A binder for this site on a DUF4258 domain-containing protein from Methanobrevibacter has to cover hydrophobic side chains, including a tryptophan, while accommodating the acidic and basic residues around them. The binder here is an antibody Fv, with heavy (HC) and light (LC) chains each numbered sequentially. All structures and binding effects described are computed predictions, and none has been measured.

Target sequence: MIFVRDYNIDEAREILKSQDPDNLKIIPHVEERWLERDFKINYTVDCLINKIPLSISKTYYNRFKLIYPHETKPTMDLYVIIEISDDENVSVITVYPEEKKRREHERKRR

Starting Fv: VH: QITLKESGPTLVKPTQTLTLTCTFSGFSLSTSRFGVSWIRQPPGKALEWLALILSAGVKRNNPSLKSRLTVTKDTSKNQVVLTMTNMDPVDTATYYCARKSLIRGSDYWGQGTLVTVSS VL: DIQMTQSPSSLSTSVGDRVTITCRASQGIDDDLAWYQQKPGKAPKLLIYEASKLASGVASRFSGSGSGTDFTFTISSLQPEDVATYFCQQNYKTPFTFGQGTKLEIK

Predicted starting complex, target first:
């Protein structure tokens, strides 16, 4: 059995703040979606590095869900799923818009 | 330091296939948010975007050139290759490769190579 | 394809003058616009990205503004080394098209 570093939320936030915007990785699915105008990468990267999320939760081993306001649609949030590797490299796994109301319903259930 | 350099023939005949290689250093296409664009500029004219290949392998070609363009990468060699078929004198231009940043556009350019298409 | 139209096509002015160049997109491109400087015989150099953000190492006399379809590039006080052709480029949708260029000269 090999033990690997499993970052907590506070560690994830510090790792994000220290990232070079140019070194954030994205996967092919996210590259396609960027080219198809499904989300704005500049805003997403700015949020991850420079903004305080509305919510951050750990969804799996070194995986985090961050919620930010949508850049242009006031009724929407921007959901960003990241993965952090043992060497503190950050990968953007998915980015998608979601209704603000869903975040309020999820908060109330918890 | 980030550098890019175009290499290939400077004179081709009409109907021939042009192959240009972009060799770069100071960044990688294997694990980052970069790509390489190909852009050309006929003498005294505007820049024309040709093609893009991104670090995760997604590609786009200018639809005005349709199937004439093929772009590939060799991440182990830090190279991107553009192939353009059925060359014509109107394709005479300086050809550039440039690093595409998903955030900043084309932030580093090669010096360019003039390709003349003439019989 | 998104057409980018620059104005003026050429401009001659004096050192110290304020220079304004405009770029218009044929459809909305948000703020996904870049400005480049190209000197004779050289490759373009990125000056402005995301309509208004200064690229690393670029002098503060260069600035950009706009969103949607109408964009402006400004040199606050023209310097002799600013003689070049300036291009806008939309980075919204492929093909990532360029404006036709604005040739800037000093009287």
């Amino acid at each position: 059995m090999i033990f690997v570093r499993d970052y907590n939320i506070d560690e994830a936030r510090e790792i994000l703040k220290s990232q070079d915007p140019d070194n954030l990785k994205i996967i092919p699915h996210v590259e396609e979606r960027w080219l198809e105008r499904d989300f704005k990468i500049n805003y997403t990267v700015d949020c991850l590095i420079n903004k305080i999320p509305l919510s951050i939760s750990k969804t799996y081993y070194n995986r985090f869900k961050l919620i930010y306001p949508h850049e242009t649609k006031p009724t929407m949030d921007l959901y960003v799923i990241i993965e952090i590797s043992d060497d503190e490299n950050v990968s953007v796994i998915t980015v998608y818009p979601e209704e603000k109301k869903r975040r309020e319903h999820e908060r109330k259930r918890r | 330091q980030i550098t890019l350099k175009e290499s290939g023939p400077t004179l081709v005949k009409p109907t021939q296939t042009l192959t240009l290689t972009c060799t770069f250093s100071g960044f990688s296409l294997s694990t980052s948010r970069f790509g390489v664009s190909w852009i050309r500029q006929p003498p005294g004219k505007a820049l024309e975007w040709l093609a893009l290949i991104l670090s995760a392998g997604v590609k786009r070609n200018n639809p005005s050139l349709k199937s004439r363009l093929t772009v590939t990468k060799d991440t182990s060699k830090n190279q991107v290759v553009l192939t353009m078929t059925n060359m014509d004198p109107v394709d005479t231009a300086t050809y550039y490769c440039a690093r595409k940043s998903l955030i900043r556009g084309s932030d580093y350019w090669g010096q360019g190579t003039l390709v003349t298409v003439s019989s | 394809d998104i057409q980018m139209t620059q104005s003026p096509s050429s401009l001659s002015t004096s050192v110290g003058d304020r220079v304004t160049i405009t770029c218009r997109a044929s459809q909305g491109i948000d703020d996904d616009l870049a400005w480049y400087q190209q000197k004779p015989g050289k490759a373009p150099k990125l000056l402005i990205y995301e309509a208004s953000k200064l690229a690393s190492g670029v002098a503060s006399r260069f600035s950009g503004s706009g969103s949607g379809t109408d964009f402006t590039f400004t040199i606050s006080s023209l310097q002799p080394e600013d003689v070049a052709t300036y291009f806008c480029q939309q980075n919204y949708k492929t093909p990532f098209t360029f404006g036709q260029g604005t040739k800037l000269e000093i009287k």

In the starting model, HC L54 rests against target E31, W34 and L35, and HC K100, HC L102 and LC F96 also touch W34. HC R33 and HC R104 pair with target D22, while LC aspartates pair with target R37 and K40. Each candidate is made from, and compared with, the best design so far, called the parent. Binder residues carry a chain label; unlabelled residues belong to the target.

## Candidate 1

HC V58H + HC K100Y is predicted to stabilize the complex. The histidine keeps the valine's contacts with E32 and L35, reaches P28, and hydrogen-bonds to E31, which a valine side chain cannot do. The tyrosine lies against W34 as the lysine did, but offers an aromatic ring. Either change could outweigh the loss of HC R60's salt bridges to E32 and E36. Both are carried forward.

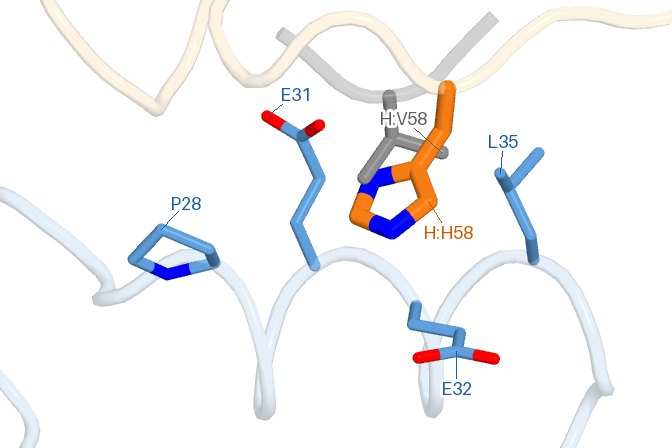
HC V58H beside target P28, E31, E32 and L35, with the old side chain gray, the new one orange and target residues blue. Only one of the repeated predictions is pictured each time, with dashes for its possible hydrogen bonds; the text follows the consensus of the predictions, so the two can differ.

## Candidate 2

With HC V36A, predicted binding is stronger. Neither side chain at this CDR-H1 position makes lasting contact with the target. Elsewhere, HC R33 gains contact with I41 and LC D32 forms a salt bridge to K40, so the smaller residue may act indirectly, by letting the loops settle differently. This candidate becomes the parent.

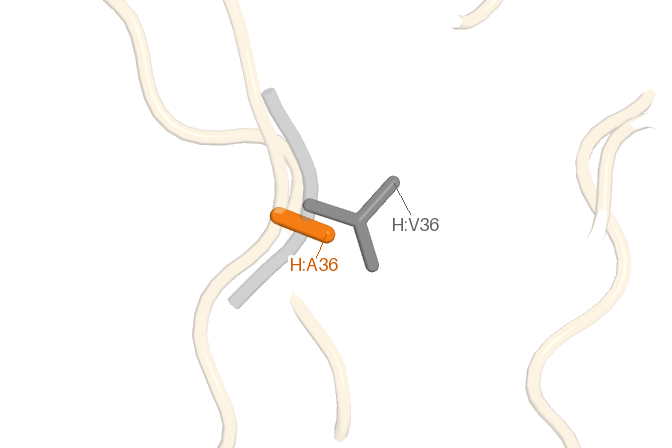
HC V36A, with no target residue near enough to draw.

## Candidate 3

HC Y100Q + LC Y92W weakens predicted binding. Glutamine gives up the tyrosine's contact with W34, while the LC tryptophan trades packing against R37 for a backbone hydrogen bond. Some contacts appear elsewhere, but the links from HC I103's backbone to N42 and from LC D32 to K40 break. Uncovering W34 is a plausible cost, though the mutations are not tested separately.

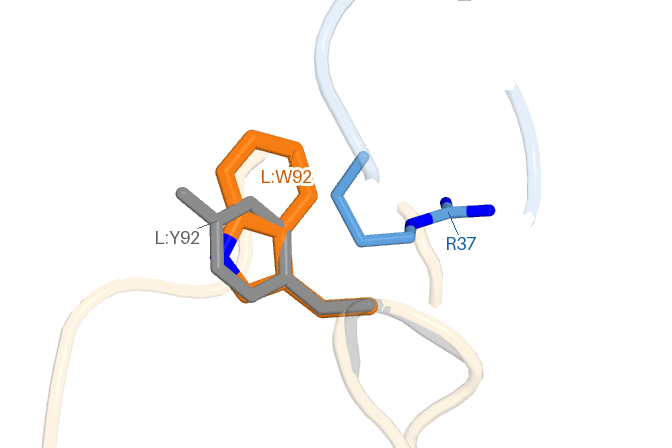
LC Y92W beside target R37.

## Candidate 4

HC L54Y is predicted to destabilize the complex greatly. In the parent, this CDR-H2 leucine fits against E31, W34 and L35 on a target helix. The variant yields no reliable binding geometry, so its contacts cannot be read. A rigid, larger ring may simply not fit the space.

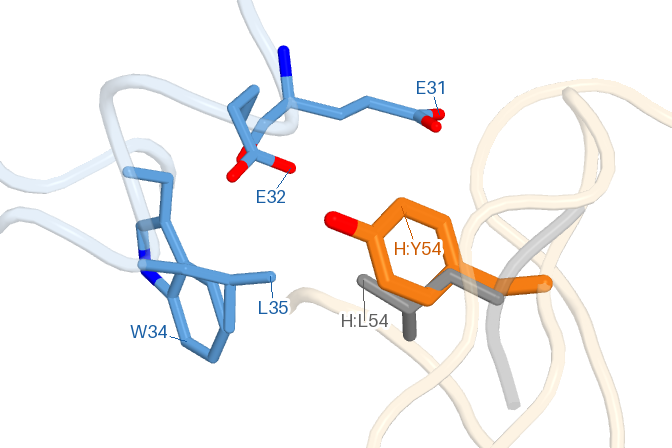
HC L54Y with target E31, E32, W34 and L35.

## Candidate 5

Predicted binding is much weaker with HC L54N, and the modelled arrangement is again uncertain. Asparagine is close to leucine in size, so excess bulk cannot explain both results. Its polar amide is probably a poor partner for W34 and L35, suggesting that this position needs both the shape and the hydrophobicity of leucine.

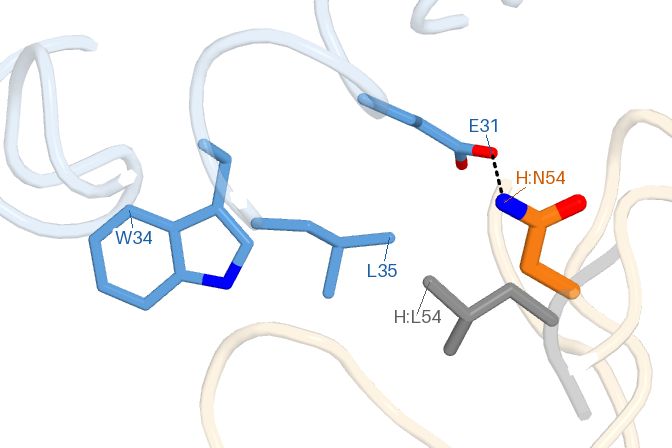
HC L54N with target E31, W34 and L35.

## Candidate 6

HC L52V + LC E50R makes predicted binding much weaker. The shorter valine loses the leucine's glancing contact with W34 and L35. In CDR-L2, arginine still touches N42 but lacks the glutamate's hydrogen bond to it, and HC I103's backbone bond to N42 also disappears. Disrupted bonding around N42 could explain the drop, although the valine may contribute.

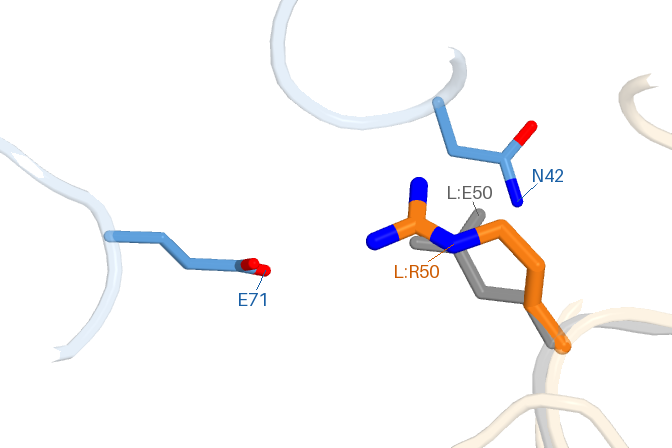
LC E50R with target N42 and E71.

## Candidate 7

A large destabilization is predicted for LC D30P + LC F96V. The CDR-L1 aspartate only grazes R37 and K40 in the parent, and proline grazes K40 alone. In CDR-L3, valine loses the phenylalanine's contact with W34. LC D32's salt bridge to R37 and HC R33's contact with I41 also go. Either a proline-constrained loop or the lost ring could be responsible.

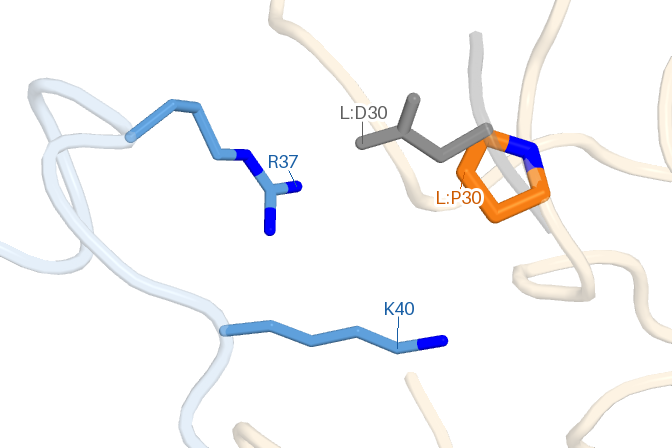
LC D30P with target R37 and K40.

## Candidate 8

HC R99K is predicted to destabilize the complex. The CDR-H3 arginine only brushes D22, and lysine has no persistent target contact. CDR-H2 gains contacts with E31, but HC S32 lets go of K25 and I26, and HC R33 shifts from I26 to N23. Since the charge is unchanged, arginine's shape or hydrogen bonding may help position the neighbouring CDR-H1 loop.

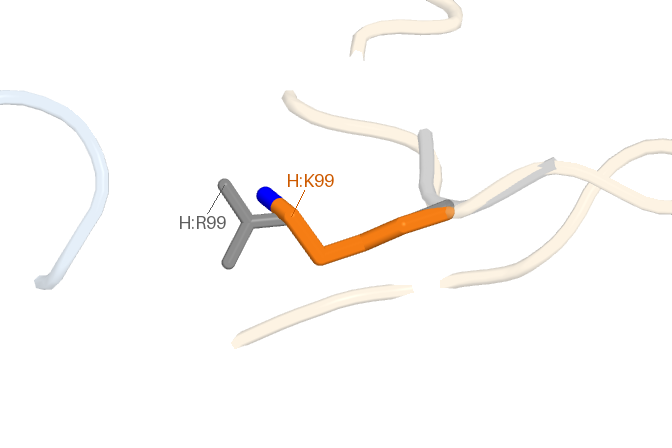
HC R99K, with the old binder overlaid on the new pose and no target residue near enough to draw.

## Candidate 9

Predicted binding is weaker with HC S32Y. The CDR-H1 serine touches K25 and hydrogen-bonds to the backbone of I26. Tyrosine keeps only the K25 contact, and HC R33 loses touch with I41. Tyrosine also has a hydroxyl, but probably holds it too far out to make the same bond.

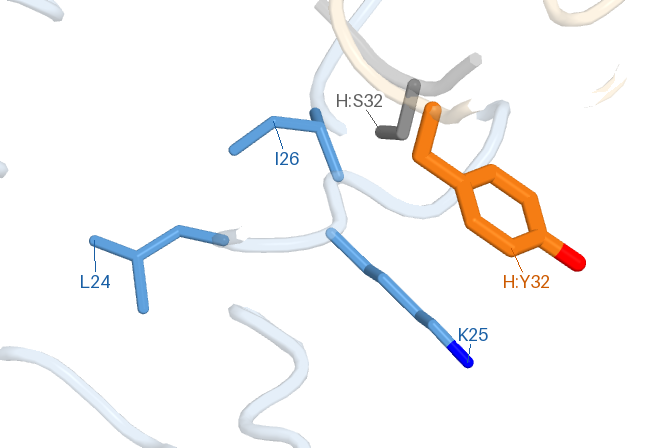
HC S32Y with target L24, K25 and I26.

## Candidate 10

HC G57D + HC H58Y greatly weakens predicted binding. In the parent, the glycine lies at the edge of E31, while the histidine hydrogen-bonds to E31 and touches P28 and E32. The variant cannot be placed with confidence. An added carboxylate near these glutamates is likely to be repelled, but losing glycine's flexibility or the histidine's bond could also matter.

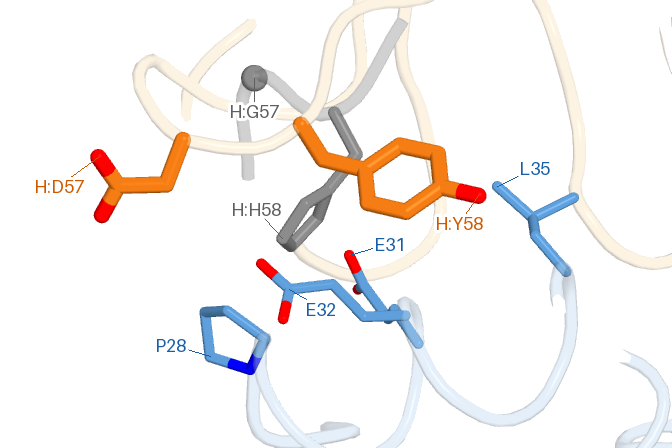
HC G57D + HC H58Y with target P28, E31, E32 and L35.

## Candidate 11

For HC S32A, predicted binding is weaker. Alanine retains contact with K25 but has no hydroxyl for the I26 backbone, and new contacts between HC R33 and D22 do not compensate. A small and a large replacement both lose the same bond, which points to serine's short polar side chain as the useful feature.

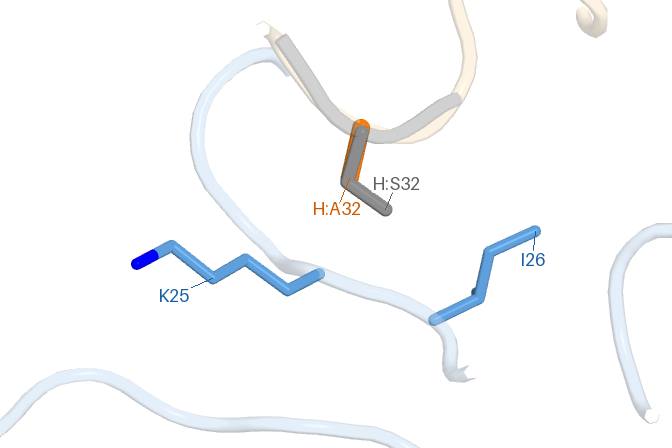
HC S32A with target K25 and I26.

## Candidate 12

HC L52Y + HC R104S is predicted to destabilize the complex severely. The parent's leucine sits at the fringe of W34 and L35, and its CDR-H3 arginine forms a salt bridge with D22. No dependable structure emerges for the variant. Serine cannot replace that charge pairing and tyrosine may crowd the helix, but their effects cannot be separated.

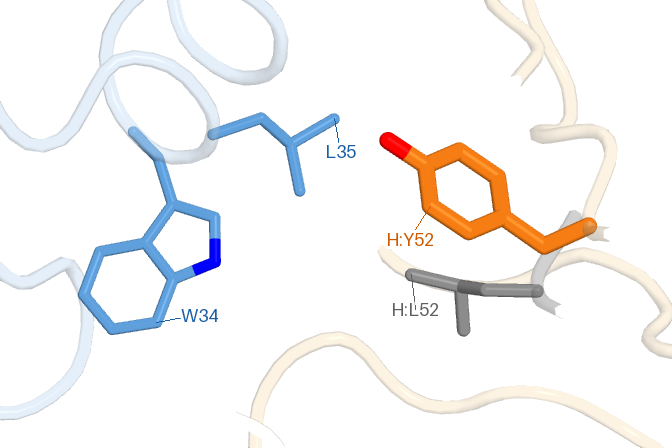
HC L52Y with target W34 and L35.

## Candidate 13

With HC L54D, predicted binding is much weaker, and the model offers no trustworthy contacts. Aspartate would put a negative charge beside E31 while removing leucine's hydrocarbon surface from W34 and L35. Together with the tyrosine and asparagine results, this suggests a snug hydrophobic fit.

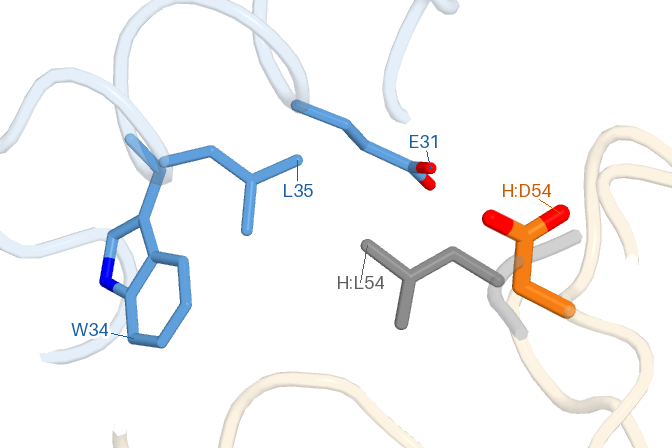
HC L54D with target E31, W34 and L35.

## Candidate 14

LC Y92K leaves predicted binding about the same, and the parent stays. The CDR-L3 tyrosine's packing against R37 gives way to a backbone hydrogen bond. LC N91 also gains a backbone bond to R37, while LC D32 loses its salt bridge there. These changes may roughly cancel.

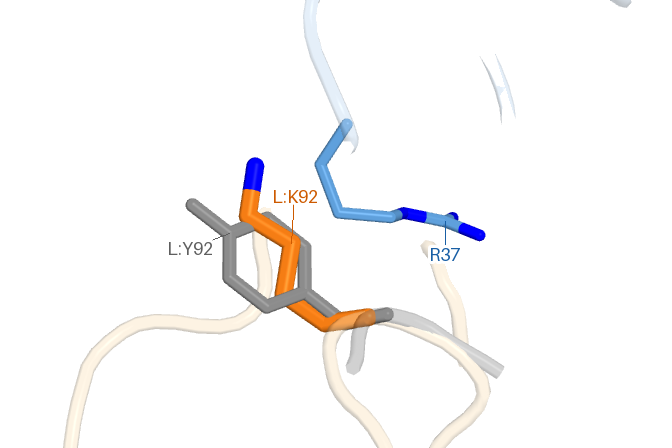
LC Y92K beside target R37.

## Candidate 15

Predicted binding is essentially unchanged by LC Y92M, which is not kept. Backbone hydrogen bonds from this residue and LC N91 again replace tyrosine's packing against R37, and LC D30 gains a salt bridge to K40. Bonding through the backbone may explain why such different side chains are tolerated. That tolerance also casts suspicion on HC Y100Q in candidate 3, although tryptophan is never tested alone.

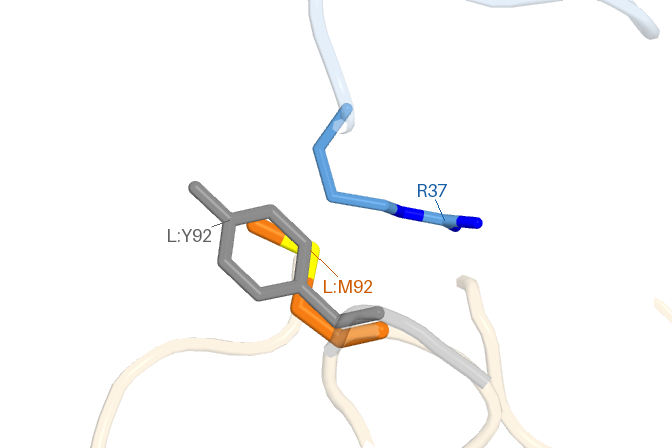
LC Y92M beside target R37.

## Candidate 16

HC R33L is predicted to stabilize the complex. This CDR-H1 leucine keeps the arginine's contacts with L24, I26 and I41 but gives up its hydrogen bonds to the P21 and L24 backbone. HC I103 shifts its packing from N42 to P21, and LC D32 loses its salt bridge to K40. Leucine probably suits these aliphatic neighbours because it covers them without the cost of burying a charge. This candidate becomes the parent.

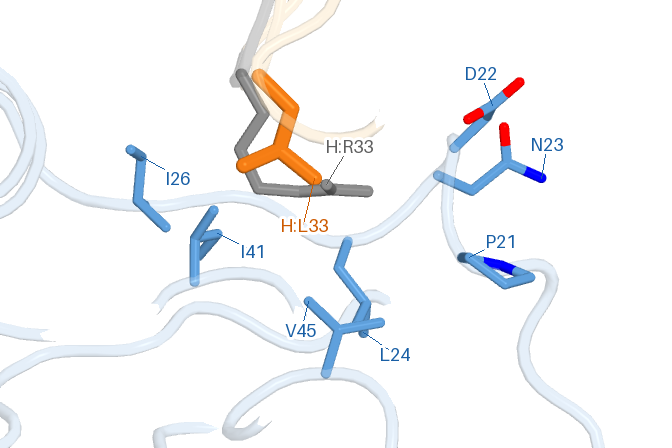
HC R33L among target residues including P21, L24, I26, I41 and V45.

## Candidate 17

LC F96P has little effect on predicted binding, so the parent is retained. Proline loses the ring's contact with W34, and LC D32 loses its salt bridge to R37, while LC N91 gains a backbone bond to R37. Candidate 7 shares both losses, so its large drop may owe more to LC D30P, though valine and proline need not behave alike at LC position 96.

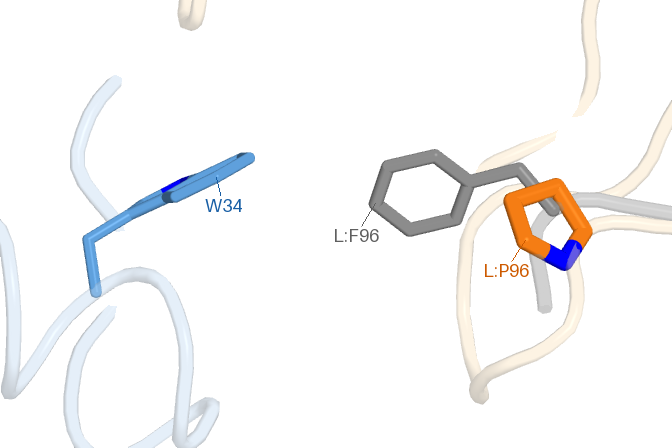
LC F96P beside target W34.

## The resulting design

The best design overall is candidate 16, carrying HC R33L + HC V36A + HC V58H + HC K100Y. Its predicted binding is much stronger than that of the starting Fv, and its interface is modelled with confidence.

Final Fv: VH: QITLKESGPTLVKPTQTLTLTCTFSGFSLSTSLFGASWIRQPPGKALEWLALILSAGHKRNNPSLKSRLTVTKDTSKNQVVLTMTNMDPVDTATYYCARYSLIRGSDYWGQGTLVTVSS VL: DIQMTQSPSSLSTSVGDRVTITCRASQGIDDDLAWYQQKPGKAPKLLIYEASKLASGVASRFSGSGSGTDFTFTISSLQPEDVATYFCQQNYKTPFTFGQGTKLEIK

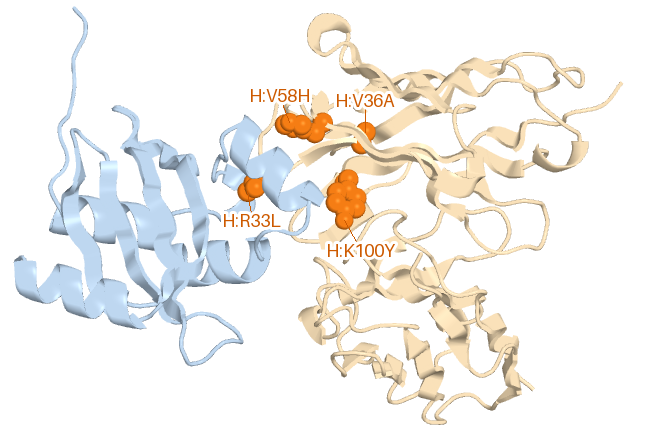
The whole final complex, with the target pale blue, the binder pale orange and side chains that differ from the start as orange spheres.

## What this target wants

The predictions favor well-fitted hydrophobic side chains on two target patches. Leucine at HC 54 suits W34 and L35, with HC Y100 and HC L102 also covering W34, and leucine at HC 33 suits L24, I26 and I41. Behind the interface, alanine is preferred to valine at HC 36.

Around those patches, the favored design places polar partners precisely: HC S32 for the I26 backbone, HC S55, HC A56 and HC H58 for E31, and LC E50 and the HC I103 backbone for N42. Opposite charges meet where HC R104 faces D22, LC D31 faces K40 and LC D32 faces R37. Of these, only HC S32 is tested alone, and HC H58 and HC Y100 share credit for their predicted gain.

The predictions argue against tyrosine, asparagine or aspartate at HC 54, against losing the short hydroxyl at HC 32, and against even a conservative change at HC R99. Paired mutations also suggest caution with added negative charge near E31, charge reversal at LC 50 and proline at LC 30. LC 92 and LC 96 appear to allow more freedom, though no replacement tried there strengthens predicted binding.